The nanobody in this study covers a mixed surface on the single-stranded DNA-binding protein of Acinetobacter. A helix and neighbouring strands present tyrosine rings and aliphatic side chains among charged and polar groups. All structures and binding effects described here are predicted by computation; none was measured in a laboratory.

Target sequence: MANLNRVTVMGVLGRDPETKQFPNGGSITTFSVATSEHWKDKTTGERKQATEWHRITTNNRLAEIASKYLKKGGKVYIEGSLRTRKWKDQSGSDREVTEIKADELQLL

Starting nanobody: QVQLQESGGGLVQPGGSLRLSCAASGRGFSIFAMGWFRQAPGKGREFVASINGNGGSTDYTDSVKGRFTISRDNAKNTMYLQMNNLKPEDTATYYCARFVIPTRASSEDVVDHWGQGTQVTVSS

Predicted structure:
Amino acid sequence: MANLNRVTVMGVLGRDPETKQFPNGGSITTFSVATSEHWKDKTTGERKQATEWHRITTNNRLAEIASKYLKKGGKVYIEGSLRTRKWKDQSGSDREVTEIKADELQLL
Amino acid sequence: QVQLQESGGGLVQPGGSLRLSCAASGRGFSIFAMGWFRQAPGKGREFVASINGNGGSTDYTDSVKGRFTISRDNAKNTMYLQMNNLKPEDTATYYCARFVIPTRASSEDVVDHWGQGTQVTVSS
Repeated sequence: MANLNRVTVMGVLGRDPETKQFPNGGSITTFSVATSEHWKDKTTGERKQATEWHRITTNNRLAEIASKYLKKGGKVYIEGSLRTRKWKDQSGSDREVTEIKADELQLL
Repeated sequence: QVQLQESGGGLVQPGGSLRLSCAASGRGFSIFAMGWFRQAPGKGREFVASINGNGGSTDYTDSVKGRFTISRDNAKNTMYLQMNNLKPEDTATYYCARFVIPTRASSEDVVDHWGQGTQVTVSS
């Protein structure tokens, strides 16, 4: 294979997932997952932390599972791929967001 | 994509033993809780046993407690069901399942991947 797009994250939800149902019977559930790194500042000796928020999208079966079982404060393991959506907002400005489209998840 | 493949089913007399295996492909086997369901002819699938990712917690349906043992070998990406003292009511197709939640799964709605099934027949 000449290319690879694969992401794995494990972390904590900051709020309850949001779900949208489509008229044709499909659904999408979205949520954000925090991952954190911790270290000591080598100059001050203080404990430091950096948090990265990952936007997760789930479709159909996984969306139903996420909607039903994931809650704010829950832990989750995600495998998927990076996807970038682009659009123009009402002011004509270019917007984009990078999300992880989940292929697999495990509540922890 | 994970794929689950069962083996070890067969015909056995009452009181006999079988060991089922479930080989899993894919990454992160040790993260996922897994288990076994079974389906007798004309009935729905029912939960049999579950095991968490590191193997430290197991659960069983009442009718198999003391007779069946679930285990896993994370180095081999394989889960097992040792079935002892088999009874005619254990006759079913046995399915390997991967769960999306870490707690006891008594319902199919928390399974994201199924194996193809292996037949266990207990008959005199």

Numbering is sequential along each chain, without an antibody scheme. At the start, the binder's CDR1 loop lies against target Tyr77 and Gln106, while CDR3 spans the C-terminal strand and the helix bearing Arg61, Lys68 and Tyr69. All substitutions are in the binder.

## Mutant 1: position 98

Arg98→Lys, in CDR3, comes out about level with the starting design in the prediction. Lysine preserves the salt bridge to target Glu104 and adds hydrogen bonds to Gln106 and the Leu105 backbone. Binder Val2 and His113 also gain hydrogen bonds to Glu104, while binder Arg27 stops resting against target Arg6. These changes bring no net advantage, and the starting design is retained.

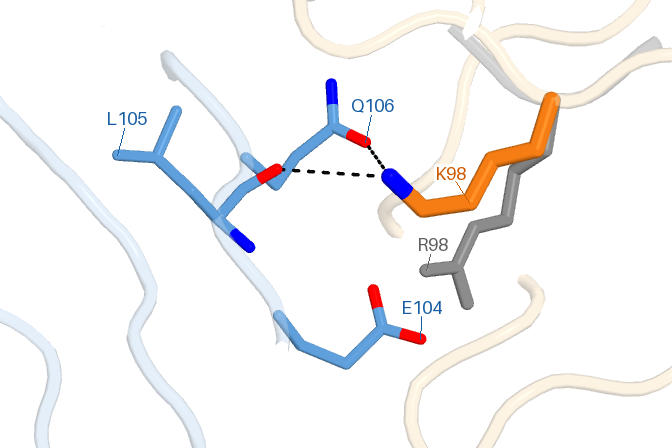
Arg98→Lys, with the old side chain gray, the new one orange, and target Glu104, Leu105 and Gln106 blue. In every panel, a dashed line is a polar contact in that particular model; the text follows the consensus of the predictions, so the two can differ.

## Mutant 2: position 102

Pro102→Phe, in CDR3, is superior by the score and becomes the best design so far. Proline lay against target Leu107 and Leu108, whereas phenylalanine only grazes Gln106 and Leu107. Binder Ile101 also loses its backbone hydrogen bond to Gln106, so the contacts do not explain the gain.

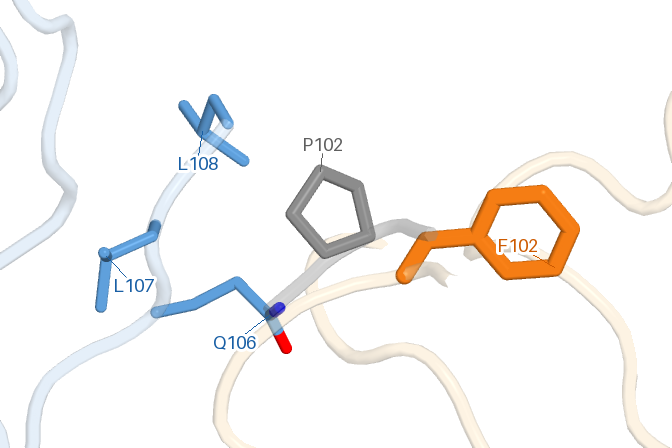
Pro102→Phe beside target Gln106, Leu107 and Leu108.

## Mutant 3: position 32

With Phe32→Ser in CDR1, the mutant comes out behind the Phe102 design in the prediction. The phenyl ring sat against target Tyr77 and Gln106, a surface that small, polar serine probably cannot cover. The mutant has no reliable modelled placement, and Phe32 stays.

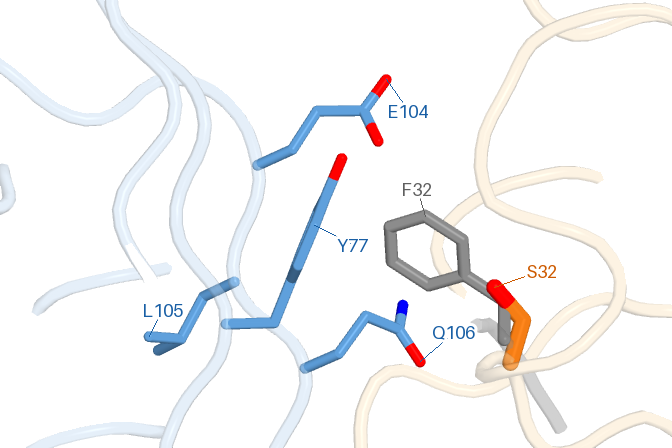
Phe32→Ser near target Tyr77, Glu104, Leu105 and Gln106.

## Mutant 4: position 31

Ile31→Ser is far inferior by the score and is discarded. Like its CDR1 neighbour, isoleucine presses against target Tyr77 and Gln106. The serine mutant cannot be positioned with confidence, but lost nonpolar contact with the tyrosine ring is a plausible cause.

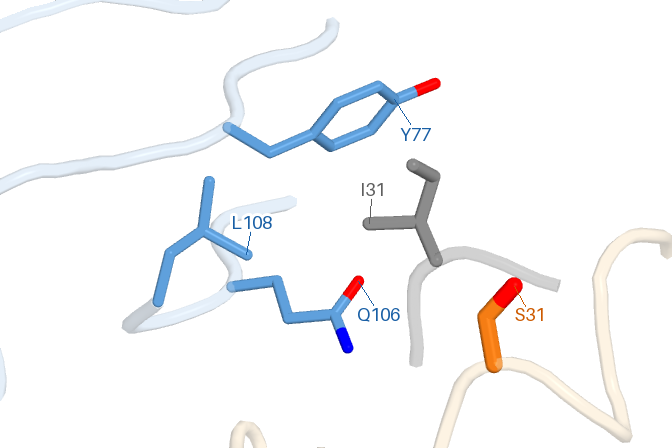
Ile31→Ser with target Tyr77, Gln106 and Leu108.

## Mutant 5: positions 104, 108, 110 and 112

Together, Arg104→Gly, Glu108→Pro, Val110→Pro and Asp112→Tyr come out far behind in the prediction, and none is kept. In the parent CDR3, Val110 leaned on target Tyr69, Glu108 and Asp112 brushed target Arg61, and Arg104 had no consistent partner. Two prolines and a glycine could reshape the loop, but the new geometry is uncertain and no single substitution can be blamed.

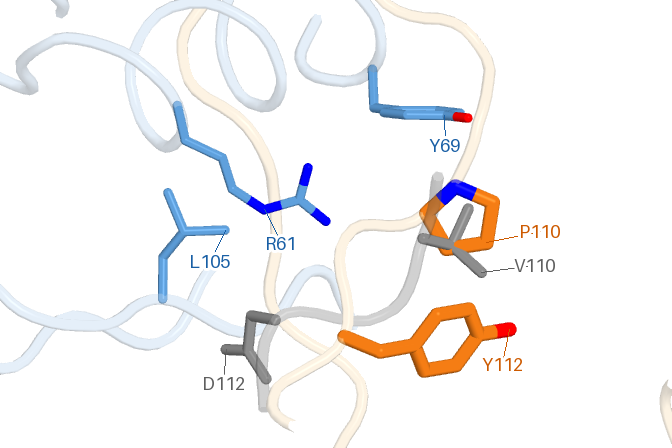
Asp112→Tyr and Val110→Pro laid onto the earlier design's pose, with target Arg61, Tyr69 and Leu105.

## Mutant 6: position 111

By the score, Val111→Ala is inferior to the best design so far, so valine remains. Both residues hydrogen-bond to target Arg61 through the backbone, which leaves the loss unexplained by contacts. The branched side chain may help CDR3 hold its shape.

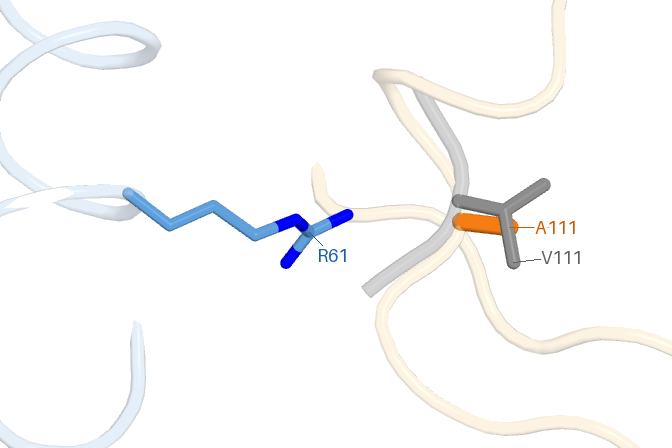
Val111→Ala next to target Arg61.

## Mutant 7: positions 102, 106, 108 and 110

The CDR3 combination Phe102→Pro, Ser106→Thr, Glu108→Pro and Val110→Pro falls far behind in the prediction and is dropped. It reverses the earlier gain at 102 and replaces the valine that met target Tyr69; binder Ser106 and Glu108 had little contact to lose. No dependable complex emerges. The proline pair shared with mutant 5 is suspect, although it is never tested alone.

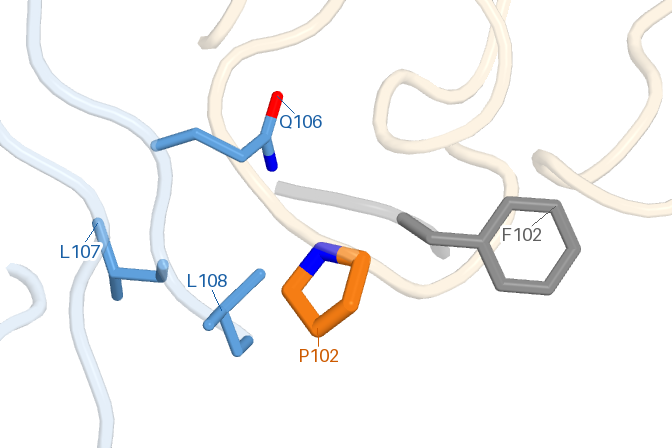
Phe102→Pro alongside target Gln106, Leu107 and Leu108.

## Mutant 8: positions 31, 100, 101 and 108

A mutant carrying Ile31→Thr, Val100→Thr, Ile101→Val and Glu108→Tyr is far inferior by the score and is set aside. Binder Val100 nestled against target Ile65 and paired its backbone with that of Leu107, a residue that binder Ile101 also touched. Threonines at 31 and 100 may put hydroxyls where hydrocarbon fits better, but the binding geometry is unresolved and the four effects cannot be separated.

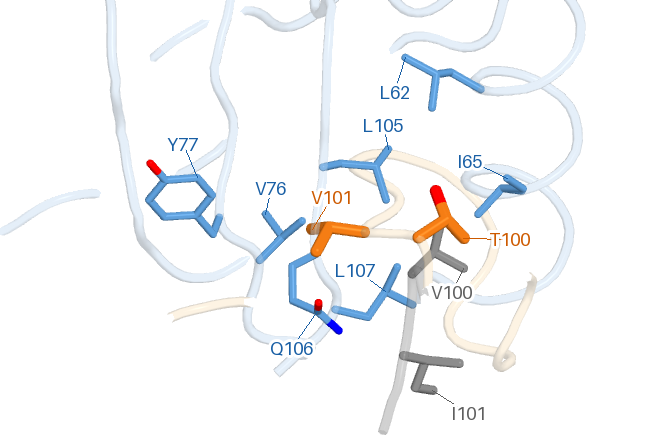
Val100→Thr and Ile101→Val superimposed on the earlier design's pose, near target Ile65, Gln106 and Leu107.

## Mutant 9: positions 28, 98, 111 and 112

Gly28→Asp, Arg98→Val, Val111→Glu and Asp112→Phe leave the design far behind in the prediction and are not adopted. Valine cannot reproduce the salt bridge from Arg98 to target Glu104, and the added carboxylates may be unwelcome on a surface bearing Glu79 and Glu104. Without a trustworthy model of the complex, both explanations remain tentative.

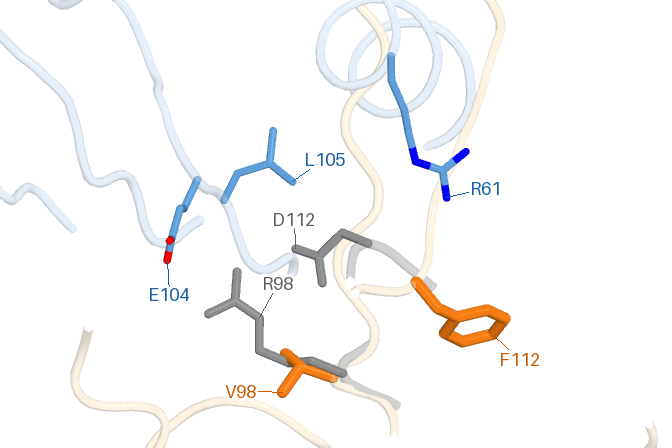
Asp112→Phe and Arg98→Val mapped onto the earlier design's pose, with target Arg61, Glu104 and Leu105.

## Mutant 10: position 27

Arg27→Tyr, in CDR1, proves inferior by the score, and arginine stays. Arg27 lies close to target Arg6, so removing its charge might be expected to relieve repulsion. The tyrosine mutant has no well-defined placement, and the contacts offer no explanation.

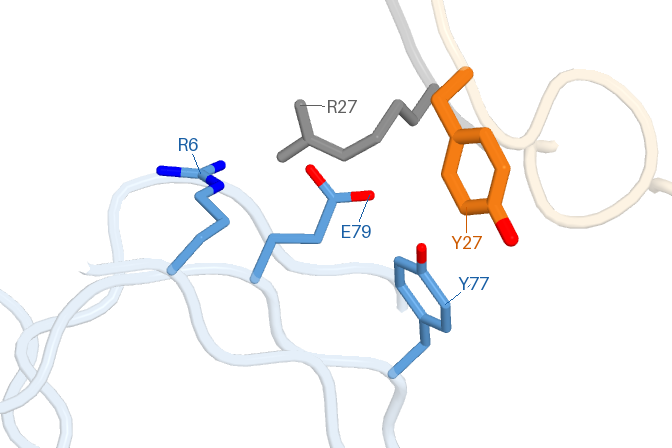
Arg27→Tyr among target Arg6, Tyr77 and Glu79.

## Mutant 11: position 32

Phe32→Thr comes out far behind in the prediction and is rejected. As with serine, the ring that covered target Tyr77 and Gln106 is gone and the modelled complex becomes uncertain. The two results suggest that this site needs a large nonpolar side chain.

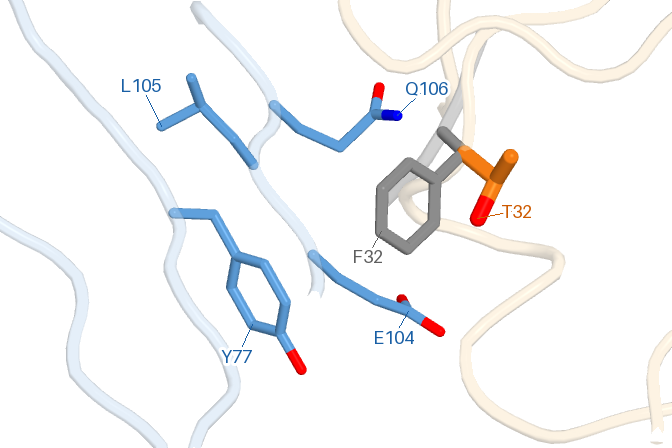
Phe32→Thr beside target Tyr77, Glu104, Leu105 and Gln106.

## Mutant 12: position 112

Asp112→His, in CDR3, is far superior by the score and joins Phe102 in the best design so far. Aspartate merely skimmed target Arg61, whereas histidine settles against Leu62 and hydrogen-bonds to Glu104. Elsewhere, binder Phe32 now touches target Glu104, Val100 reaches target Leu105, and the Glu108 backbone bonds to target Arg61. Histidine probably suits this partly nonpolar, partly acidic site because its ring can both pack and donate a hydrogen bond, without carrying a negative charge.

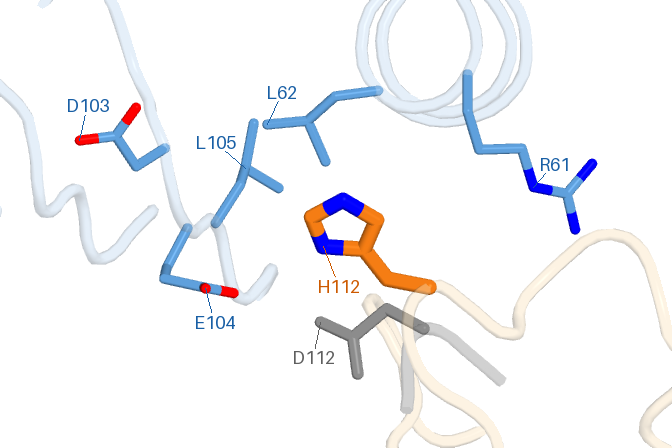
Asp112→His with target Arg61, Leu62, Asp103, Glu104 and Leu105.

## Mutant 13: position 109

Against the His112 design, Asp109→Gln comes out far behind in the prediction, so aspartate is retained. This CDR3 residue formed a salt bridge with Lys68 and a hydrogen bond with Tyr69 on the target helix. Glutamine is neutral and longer and may disturb both, though its own contacts cannot be assigned reliably.

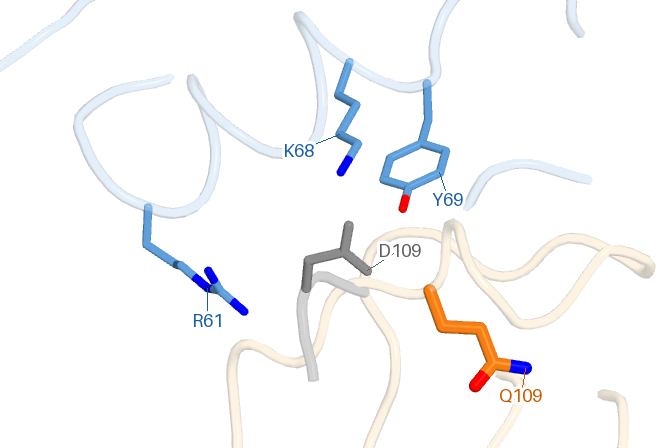
Asp109→Gln overlaid on the earlier design's pose, with target Arg61, Lys68 and Tyr69.

## Mutant 14: position 112

His112→Val is inferior by the score, and histidine stays. Valine makes only glancing contact with target Leu62 and Ile65 and loses the hydrogen bond to Glu104, against which binder Phe32 also stops packing. New hydrogen bonds from binder Val2, Arg98 and Phe99 do not compensate. Removing aspartate's charge therefore seems insufficient to match histidine, whose reach or polarity probably matters too.

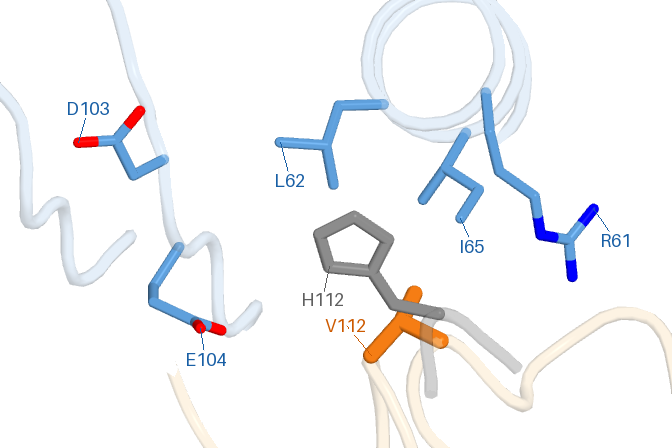
His112→Val near target Leu62, Ile65 and Glu104.

## Mutant 15: positions 28, 98, 99 and 101

Gly28→Asn, Arg98→Lys, Phe99→Pro and Ile101→Val together come out ahead in the prediction, and all four enter the best design so far. In CDR1, Asn28 lies against target Tyr77 and hydrogen-bonds to it, where glycine hardly made contact. In CDR3, Pro99 forms a backbone hydrogen bond to target Gln106, which phenylalanine only brushed. Lys98 keeps the salt bridge to target Glu104, and Val101 keeps the packing against target Tyr69 and Leu107.

Binder Arg104 now meets Tyr69 too, while Asp109 loses its bridge to target Lys68 and His112 its hydrogen bond to target Glu104. The new contacts may outweigh these losses, but no one substitution can take the credit; Lys98 alone was neutral in the starting design.

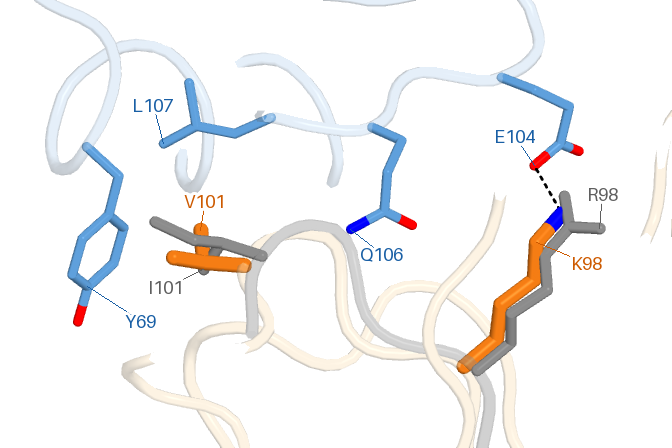
Ile101→Val and Arg98→Lys with target Tyr69, Glu104, Gln106 and Leu107.

## Mutant 16: position 110

Val110→Ile, in CDR3, comes out behind the best design so far in the prediction and is not kept. Isoleucine still rests on target Tyr69, but binder Val101 and Arg104 lose their packing against that ring, and Pro99 loses its bond to target Gln106. The extra carbon may displace neighbouring parts of a closely fitted loop.

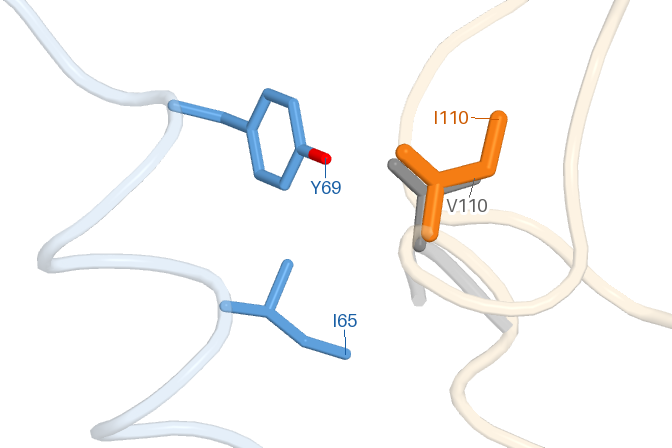
Val110→Ile beside target Ile65 and Tyr69.

## The resulting interface

Mutant 15 is the overall best, far superior to the start by the score and with a confidently predicted interface. It carries Gly28→Asn, Arg98→Lys, Phe99→Pro, Ile101→Val, Pro102→Phe and Asp112→His.

Final nanobody: QVQLQESGGGLVQPGGSLRLSCAASGRNFSIFAMGWFRQAPGKGREFVASINGNGGSTDYTDSVKGRFTISRDNAKNTMYLQMNNLKPEDTATYYCAKPVVFTRASSEDVVHHWGQGTQVTVSS

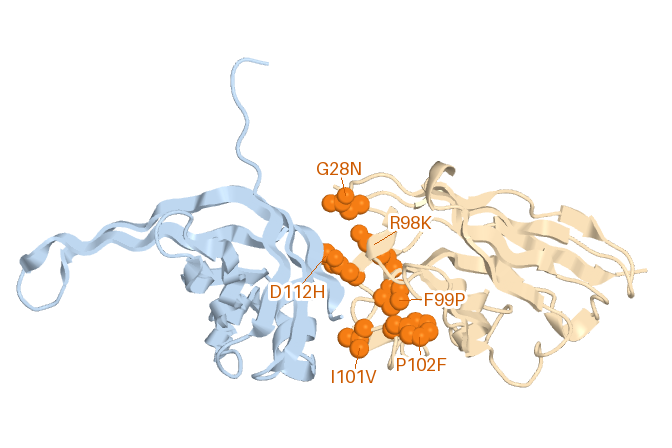
The final complex, with the target pale blue, the binder pale orange and the side chains that differ from the start as orange spheres.

The predictions favor a binder that covers target Tyr77 and Gln106 with bulky nonpolar side chains at 31 and 32, and follows the C-terminal strand with backbone hydrogen bonds from 99 and 100 and aliphatic packing from 100 and 101. Near target Glu104 and Leu62, they favor arginine or lysine at 98 and histidine at 112. Along the target helix, they prefer aspartate at 109 and valine at 110, both against Tyr69; the bridge to Lys68 appears dispensable. Binder Arg27, Phe102 and Val111 are also preferred, for reasons the contacts leave open.

The same predictions argue against small polar residues at 31 or 32, glutamine at 109, extra bulk at 110 and, on the evidence of combined substitutions only, prolines at 108 and 110.